# A nanobody at the N-terminal strand and helices of a plasmid stabilization protein

The target is a plasmid stabilization protein from unclassified *Novosphingobium*, possibly one domain of it.

Target sequence: MHEVRISRQAQADLEEIQLRSLTEFGAPTTRAFMAGFDDIFARLKMYPLVGRVRPEYGRNVRSCLRAPYLVLYRFEADIVSIQRILHSSRRTEPLGKGEP

Starting nanobody, the first reference: QVQLQESGGGLVQAGGSLRLSCAASEHRFVGYALGWFRQAPGKEREFVAAIYTFAGSTYYADSVKGRFTISRDNAKRTQYLQMSSLKPEDTAVYYCAASYSWSSPTSEKLYAYWGQGTQVTVSS

This is the structural model for those sequences.
């Protein structure tokens, strides 16, 4: 079992996703949608190498899909660090230096 | 440095109610898991309640289930602990806490940020 940490940048991404979802769909739908990211984090806690390797986003970056979002993470020193949660239609940019 | 601040503690008679509040010193601090812990004199600090910031899922210690409610106002970035049907055994210093870690929300060691504590005293 590994630790899963949510970076400050990923928390900002989640706030943006939540706000957009509240505006479009209201609170009950948004809570259900946001809970799907917890399912991803639970999976990564058990299977940190399950995500697709994504070198275009940077060294040691992997992804899991929660459509329409990509959860981008690194697994280093037995810690899963969630780096970004980006809409899959966005242009690809390398990740900056992640929050420790 | 993020610092959490509790408020709303005090003296209340058994059967009464109190609402505790917790806010962060830094306005953009969110935390992924937000929790309350308590420590009575001579005892170890114990888990009380937690909430995941975005999903809103809640968790309670068995000793408070049905009597306490944790909630969060995301716009104000403030979490609350509504305590009802208070008992003398609820007397303790109550601490709010926050974590960036996605893990069991009941594990004290995964909470990185802590408040100073607020005293709750329930008289018989």
């Amino acid at each position: 079992m590994h630790e899963v940490r949510i970076s400050r940048q990923a928390q900002a991404d989640l706030e943006e996703i939540q706000l957009r979802s509240l505006t479009e769909f209201g609170a009950p739908t948004t809570r259900a949608f946001m809970a799907g990211f917890d399912d991803i984090f639970a999976r990564l806690k058990m299977y940190p190498l399950v995500g697709r390797v994504r070198p275009e986003y940077g060294r040691n970056v992997r992804s899991c899909l929660r459509a329409p979002y990509l959860v981008l993470y690194r697994f280093e020193a037995d810690i899963v660090s969630i780096q970004r949660i980006l809409h899959s239609s966005r242009r690809t940019e390398p990740l900056g230096k992640g929050e420790p | 440095q993020v610092q959490l601040q509790e408020s709303g503690g005090g003296l209340v008679q058994a059967g009464g109610s109190l609402r505790l509040s917790c806010a962060a010193s830094e306005h953009r601090f969110v935390g992924y898991a937000l929790g309350w812990f308590r420590q009575a004199p001579g005892k170890e600090r114990e888990f009380v309640a937690a909430i995941y910031t975005f999903a809103g899922s809640t968790y309670y210690a068995d000793s408070v289930k049905g009597r306490f409610t944790i909630s969060r106002d995301n716009a104000k970035r403030t979490q609350y602990l509504q305590m009802s049907s208070l008992k003398p055994e609820d007397t303790a210093v109550y601490y709010c806490a926050a974590s960036y870690s996605w893990s069991s929300p009941t594990s004290e060691k995964l909470y990185a940020y802590w408040g100073q504590g607020t005293q709750v005293t329930v008289s018989s």

Nothing described here has been made or tested in a laboratory: structures and binding outcomes alike are computed predictions. Residues are numbered in order along each sequence.

## CDR2 against the target's second helix: position 55

The first mutant carries the change A55Y in CDR2. It comes out far behind in the prediction, so the reference stays as it is. In the reference, the binder's A55 rests its small side chain on the target's A35, a helix residue. The model settles on no reliable placement for Y55, so its contacts can't be read. A plausible reason is size: a bulky ring may not fit where a methyl group did.

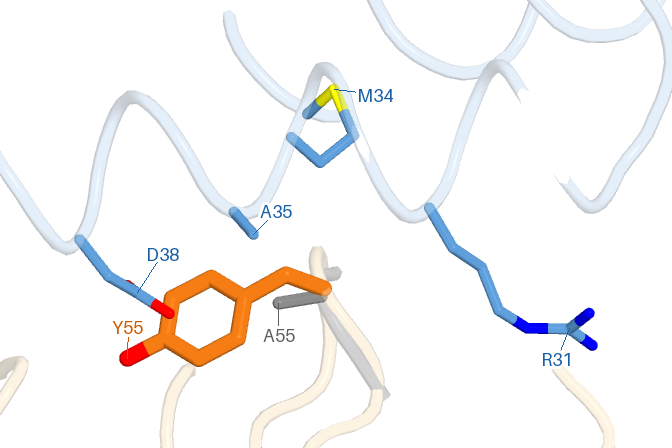
A55Y laid onto the earlier design's pose, near target residues R31, M34, A35 and D38; the old side chain is gray, the new one orange and the target blue. In every panel, a dashed line is a polar contact in that particular model; a bond that most other predictions lack is treated as absent in the text.

The next mutant combines A55F in CDR2 with S101A in CDR3. It underperforms in silico and is not carried forward. Binder S101 had hydrogen bonds to the target's E3 and to the backbone of V4, which alanine's side chain cannot make. F55 again puts a large ring beside A35. Neither new residue is placed reliably, and the pair was not separated, so the loss can't be assigned to one change.

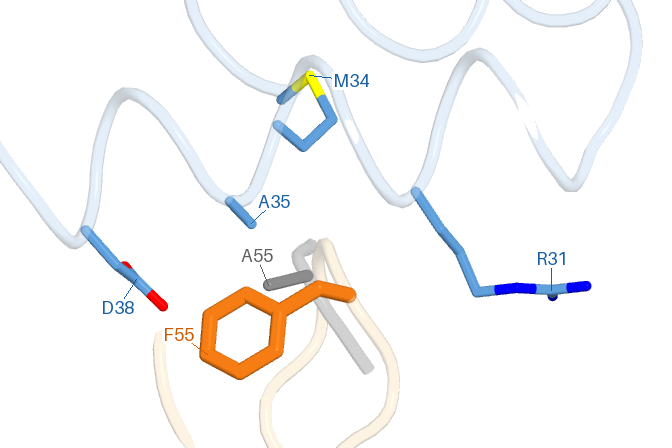
A55F near target residues R31, M34, A35 and D38.

## CDR3 along the target's first strand: positions 100 to 103

Y100F removes only a hydroxyl group from CDR3. The mutant is less likely to bind, by the model, and the reference is kept. Like Y100, F100 pairs backbone to backbone with the target's I6 and lies against R8 and Q11. What disappears is elsewhere: the salt bridge between binder E26 and target R8. Losing that charge pair may explain the drop.

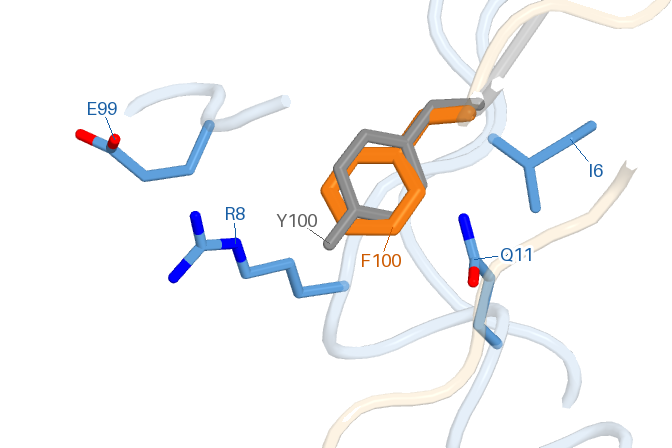
Y100F near target residues I6, R8, Q11 and E99.

Y100R places a long, positively charged side chain at the same position. Predicted affinity is about unchanged, and the reference remains. R100 keeps the backbone pairing with I6 and the contact with Q11, and gains a salt bridge with the target's E99. The E26 salt bridge with R8 is lost, as is the S101 hydrogen bond to the backbone of V4. The new charge pair perhaps offsets those losses.

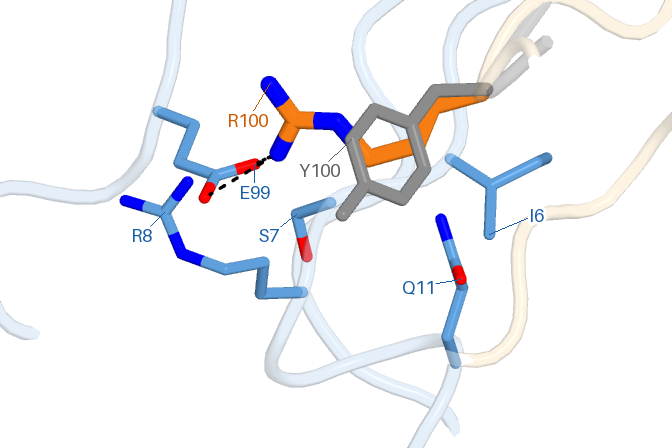
Y100R near target residues I6, S7, R8, Q11 and E99.

The next mutant makes two neighboring changes, W102Y and S103D. It outperforms the reference in silico and becomes the new one. Y102 retains W102's backbone pairing with V4 and its packing against V4, D38, F41 and A42, but gives up the contact with K45 and the hydrogen bond to D38. S103 had only slight contact with E3 and K45; D103 forms a salt bridge with K45 and a hydrogen bond to the backbone of V4, despite sitting near the like-charged E3. The opposite charge facing K45 is a likely contributor, though the changes were not tested apart.

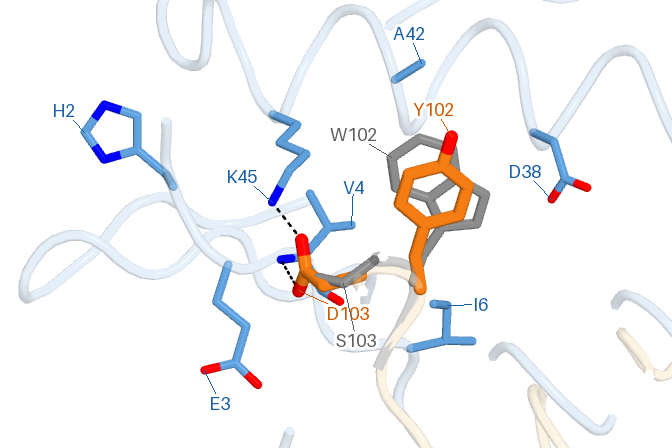
W102Y and S103D near target residues H2, E3, V4, I6, D38, A42 and K45.

## CDR1 and the tip of CDR2 over the first helix

G31A adds a single methyl group in CDR1. Predicted affinity falls sharply, and the reference stands. The backbone of G31 hydrogen-bonds to the target's Q11; A31 loses that bond and has only slight contact there. The backbone of Y32 picks up a bond to Q11 instead, while D103 loses its bond to the backbone of V4. The extra methyl may be enough to shift the loop, since glycine is the smallest and most flexible residue.

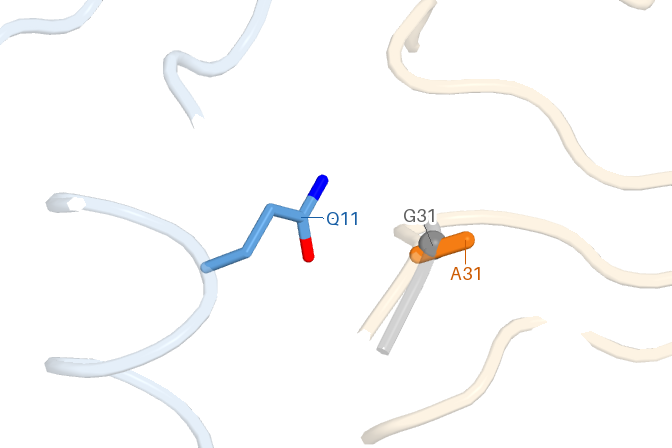
G31A near target residue Q11.

The following mutant pairs F29M in CDR1 with F54Y at the tip of CDR2. It comes out behind in the prediction and is set aside. M29 now lies against R8, where F29 had only grazed Q11. Y54 keeps F54's contacts with L14, E15, Q18 and M34, and adds contact and hydrogen bonds with Q11. D103 loses its bond to the backbone of V4. The contacts gained at both positions don't explain the result, and the two changes can't be told apart.

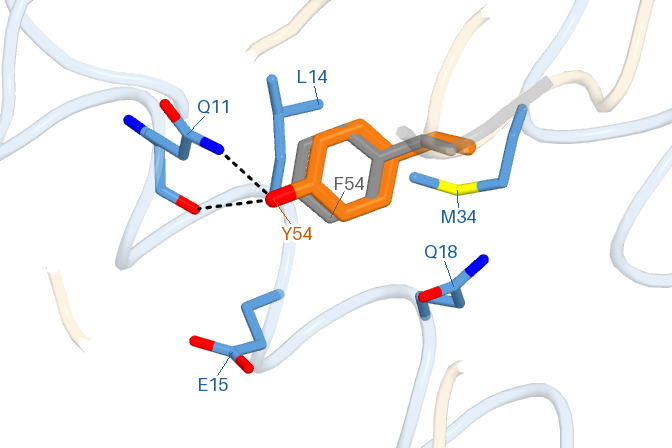
F54Y near target residues Q11, L14, E15, Q18 and M34.

## CDR3 and its CDR1 neighbor: positions 100, 32 and 102

Y100N swaps the aromatic ring for a small polar side chain. This mutant is more likely to bind, by the model, and becomes the reference. N100 preserves the backbone pairing with I6, exchanges Y100's contact with R5 for a hydrogen bond to Q11, and leaves D103 no longer crowded against E3. The S101 bond to the backbone of V4 is lost. A compact polar group probably suits the polar Q11.

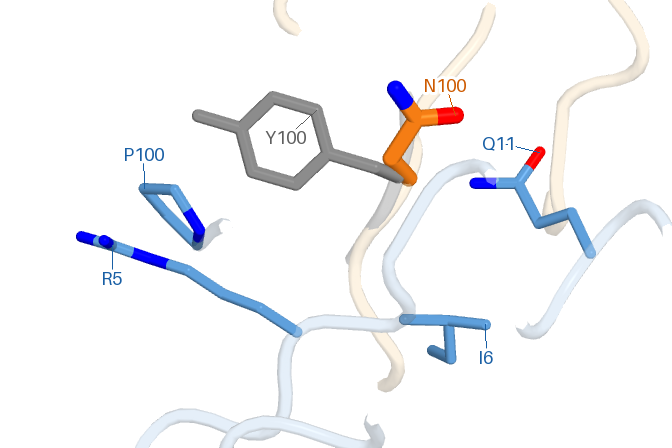
Y100N near target residues R5, I6, Q11 and P100.

Y32L replaces a CDR1 tyrosine with a nonpolar, non-aromatic residue. The mutant underperforms by a wide margin in silico, leaving the reference in place. Y32 sits among I6, L14 and F41 while hydrogen-bonding to D38. L32 keeps only the contact with I6, and N100 loses its bond to Q11. Leucine has neither the ring nor the hydroxyl, which likely accounts for much of the drop.

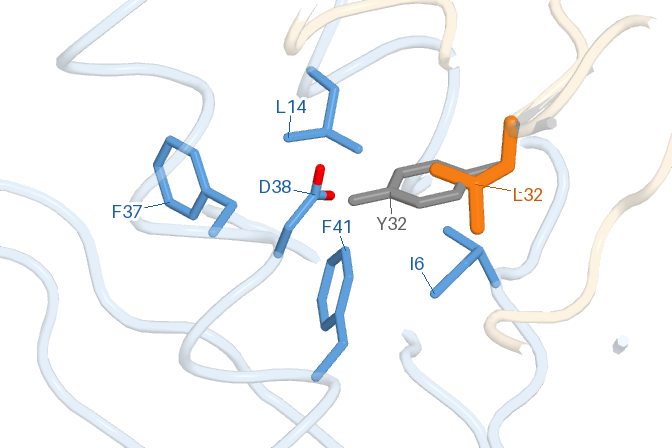
Y32L near target residues I6, L14, F37, D38 and F41.

The next mutant joins S57F in CDR2 to Y102F in CDR3. It comes out level with the reference in the prediction, and the reference is retained. F57 gains contact with A35, where S57 had no steady partner. F102 keeps the backbone pairing with V4 and the packing against V4, D38, F41 and A42. This hints that the ring matters more than the hydroxyl at 102, although the accompanying S57F could mask a small effect.

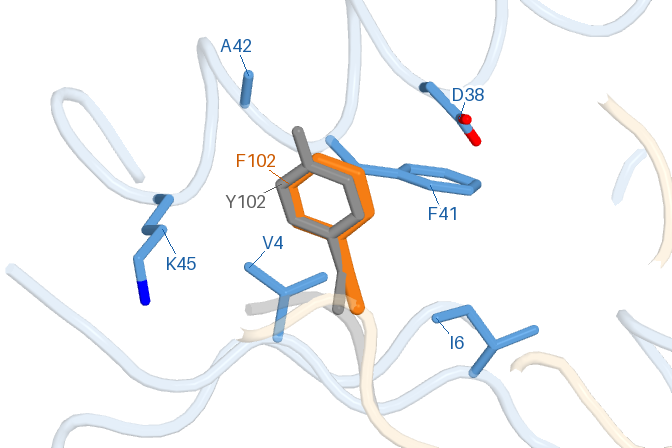
Y102F near target residues V4, I6, D38, F41, A42 and K45.

## CDR2 and the edge of CDR1: positions 55 and 29

A55S adds one hydroxyl group to the small residue facing A35. Predicted affinity increases, and this mutant is the new reference. S55 stays against A35, also reaches M34, and hydrogen-bonds to D38; nearby Y52 now lies against D38 too. Serine is probably small enough to fit while offering D38 a polar partner.

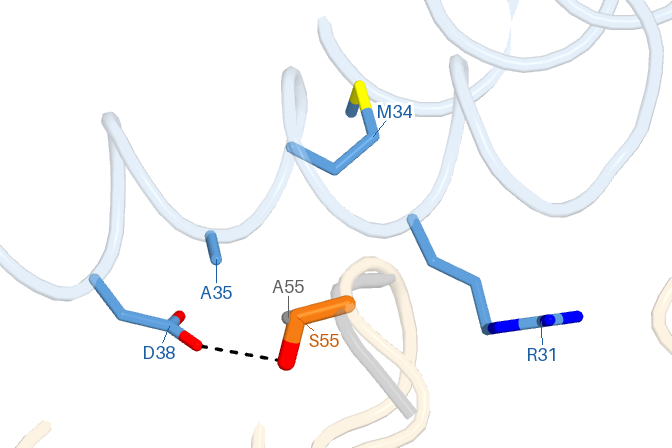
A55S near target residues R31, M34, A35 and D38.

F29L trims an aromatic CDR1 residue to a smaller nonpolar one. The model sees essentially no difference in binding, and the reference does not change. Neither F29 nor L29 holds a steady contact with the target, which fits the flat result. The one gain is V30 settling against Q11.

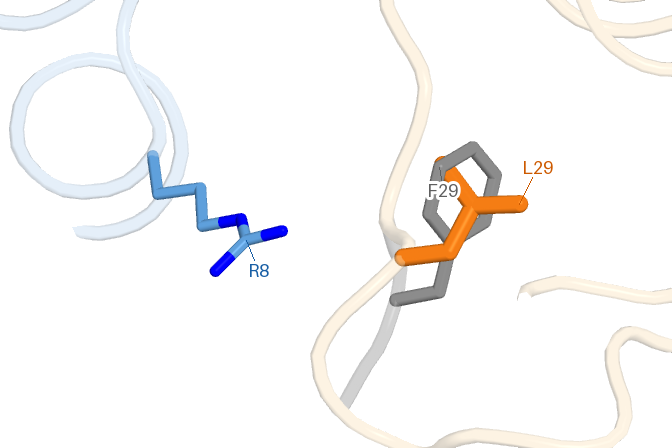
F29L near target residue R8.

## The CDR3 anchor: position 102

Y102P puts a rigid, non-aromatic residue in the middle of CDR3's contact with the strand. The mutant is far less likely to bind, by the model, so the reference is kept. Y102 pairs backbone to backbone with V4 and packs against V4, D38, F41, A42 and K45. P102 loses the pairing and touches only V4, I6 and F41. Losing both the ring and the backbone bonds is a reasonable explanation.

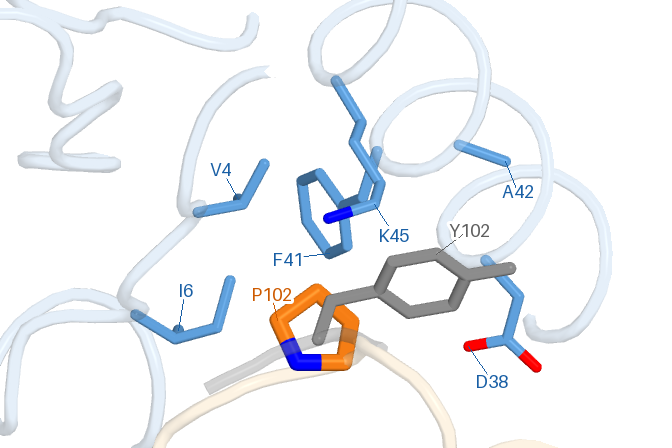
Y102P near target residues V4, I6, D38, F41, A42 and K45.

The next mutant combines N100F with Y102V. It lands far behind the reference in silico and is dropped. F100 maintains the pairing with I6 but trades the hydrogen bond to Q11 for packing on R8 and Q11. V102 maintains the pairing with V4, yet no longer reaches D38, A42 or K45. Valine's smaller, non-aromatic side chain may leave that surface poorly covered, but the share of each change is unknown.

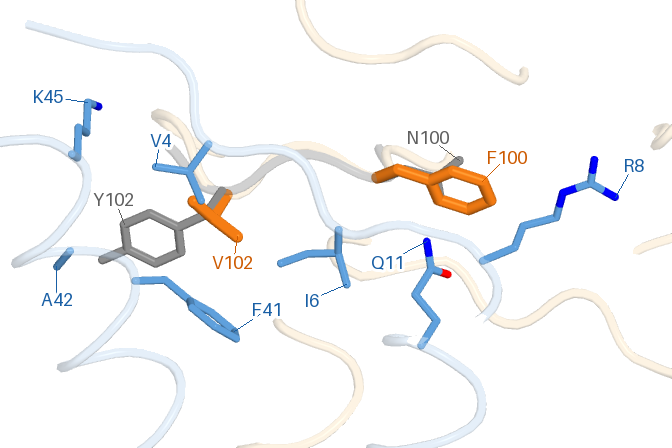
N100F and Y102V near target residues V4, I6, R8, Q11, F41, A42 and K45.

## CDR2 across both helices: positions 52, 54 and 57

Y52R and S57Q change two CDR2 residues together. Predicted affinity holds about steady, and the reference continues. Y52 had leaned on D38; R52 forms a salt bridge with it instead. Q57 finds no steady contact, and S57 had very little. S55 loses its contact with M34. The attraction between opposite charges may roughly replace tyrosine's packing.

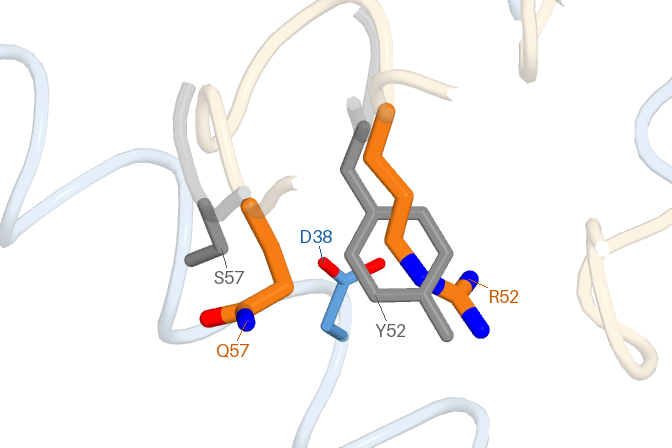
Y52R and S57Q near target residue D38.

F54M exchanges an aromatic ring for a flexible, nonpolar chain. The mutant comes out far behind in the prediction, and the reference is unchanged. F54 nestles among Q11, L14, E15 and M34, with its backbone hydrogen-bonded to Q18. M54 keeps that bond and most of the packing, losing Q11 and gaining Q18. So modest a shift in contacts doesn't account for so large a drop; the missing ring is a possible cause.

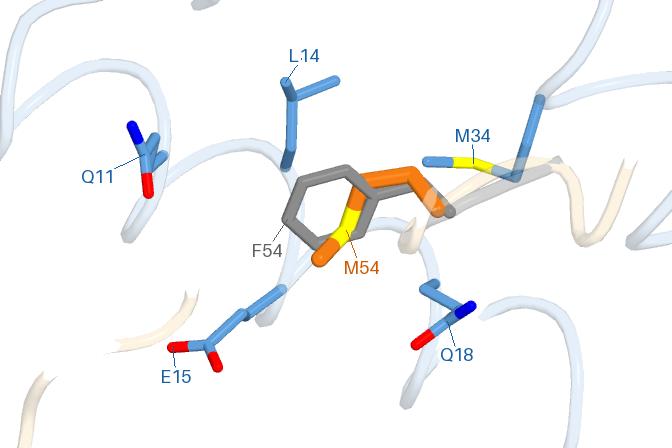
F54M near target residues Q11, L14, E15, Q18 and M34.

The next mutant couples Y32T in CDR1 with F54L in CDR2. Its predicted affinity decreases greatly, and it is not adopted. Both changes remove an aromatic ring: one from beside I6, L14, F41 and D38, the other from beside Q11, L14, E15 and M34. The model places neither new side chain reliably, so the loss can't be divided between them.

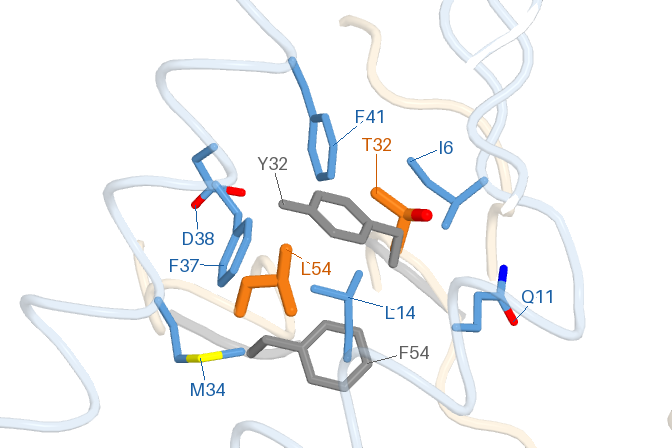
Y32T and F54L near target residues I6, Q11, L14, M34, F37, D38 and F41.

## Charge and polarity at the rim: positions 103, 52 and 55

D103E lengthens the acidic side chain while keeping its charge. The mutant underperforms in silico, and the reference stays. E103 still forms the salt bridge with K45, but loses D103's closer packing there and comes near the like-charged E3. The extra length may bring that repulsion into play.

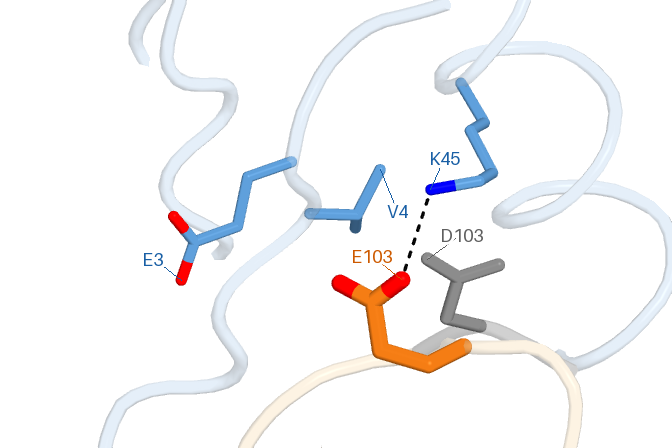
D103E near target residues E3, V4 and K45.

Finally, Y52N and S55N are made together. This mutant is less likely to bind, by the model, and the reference is not replaced. N52 has only faint contact with D38, where Y52 lay firmly against it. N55 keeps the hydrogen bond to D38 and the contact with A35 but loses M34, and the framework residue N74 loses its bond to Q18. Reduced packing is a plausible cause, with the two changes inseparable.

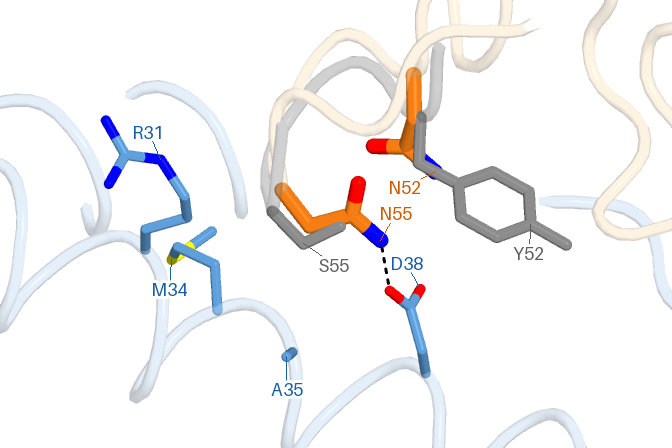
Y52N and S55N near target residues R31, M34, A35 and D38.

The best design overall is therefore the reference that took on A55S. It differs from the starting nanobody by A55S, Y100N, W102Y and S103D, and its predicted affinity is far better.

Final nanobody: QVQLQESGGGLVQAGGSLRLSCAASEHRFVGYALGWFRQAPGKEREFVAAIYTFSGSTYYADSVKGRFTISRDNAKRTQYLQMSSLKPEDTAVYYCAASNSYDSPTSEKLYAYWGQGTQVTVSS

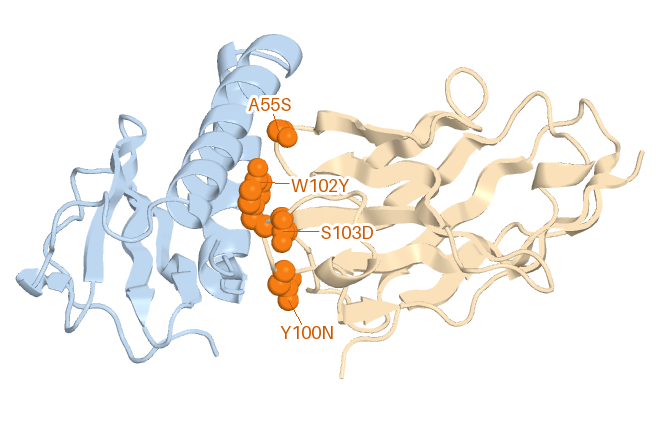
The whole final complex, with the target in pale blue, the binder in pale orange, and the side chains that differ from the start as orange spheres.

## What this target wants from a binder

The predictions favor aromatic side chains at three binder positions: Y32, between the target's I6, L14, F41 and D38; F54, over L14, E15 and M34; and Y102, against V4, D38, F41 and A42. Non-aromatic replacements fare far worse at all three, though some were tested alongside other changes. At 102, phenylalanine seems tolerated.

Position 55 favors a small side chain, best a serine that can bond to D38; large rings do poorly there. G31 is best left as glycine. At position 100, asparagine facing Q11 is preferred and phenylalanine disfavored, while the backbone pairing with I6 persists throughout. At 103, aspartate suits K45 better than the longer glutamate, which comes near E3.

Position 52 appears to accept either tyrosine or arginine beside D38, while asparagine, tested only with S55N, looks weaker. Positions 29 and 57 have little steady contact and offer little to gain from the changes tried.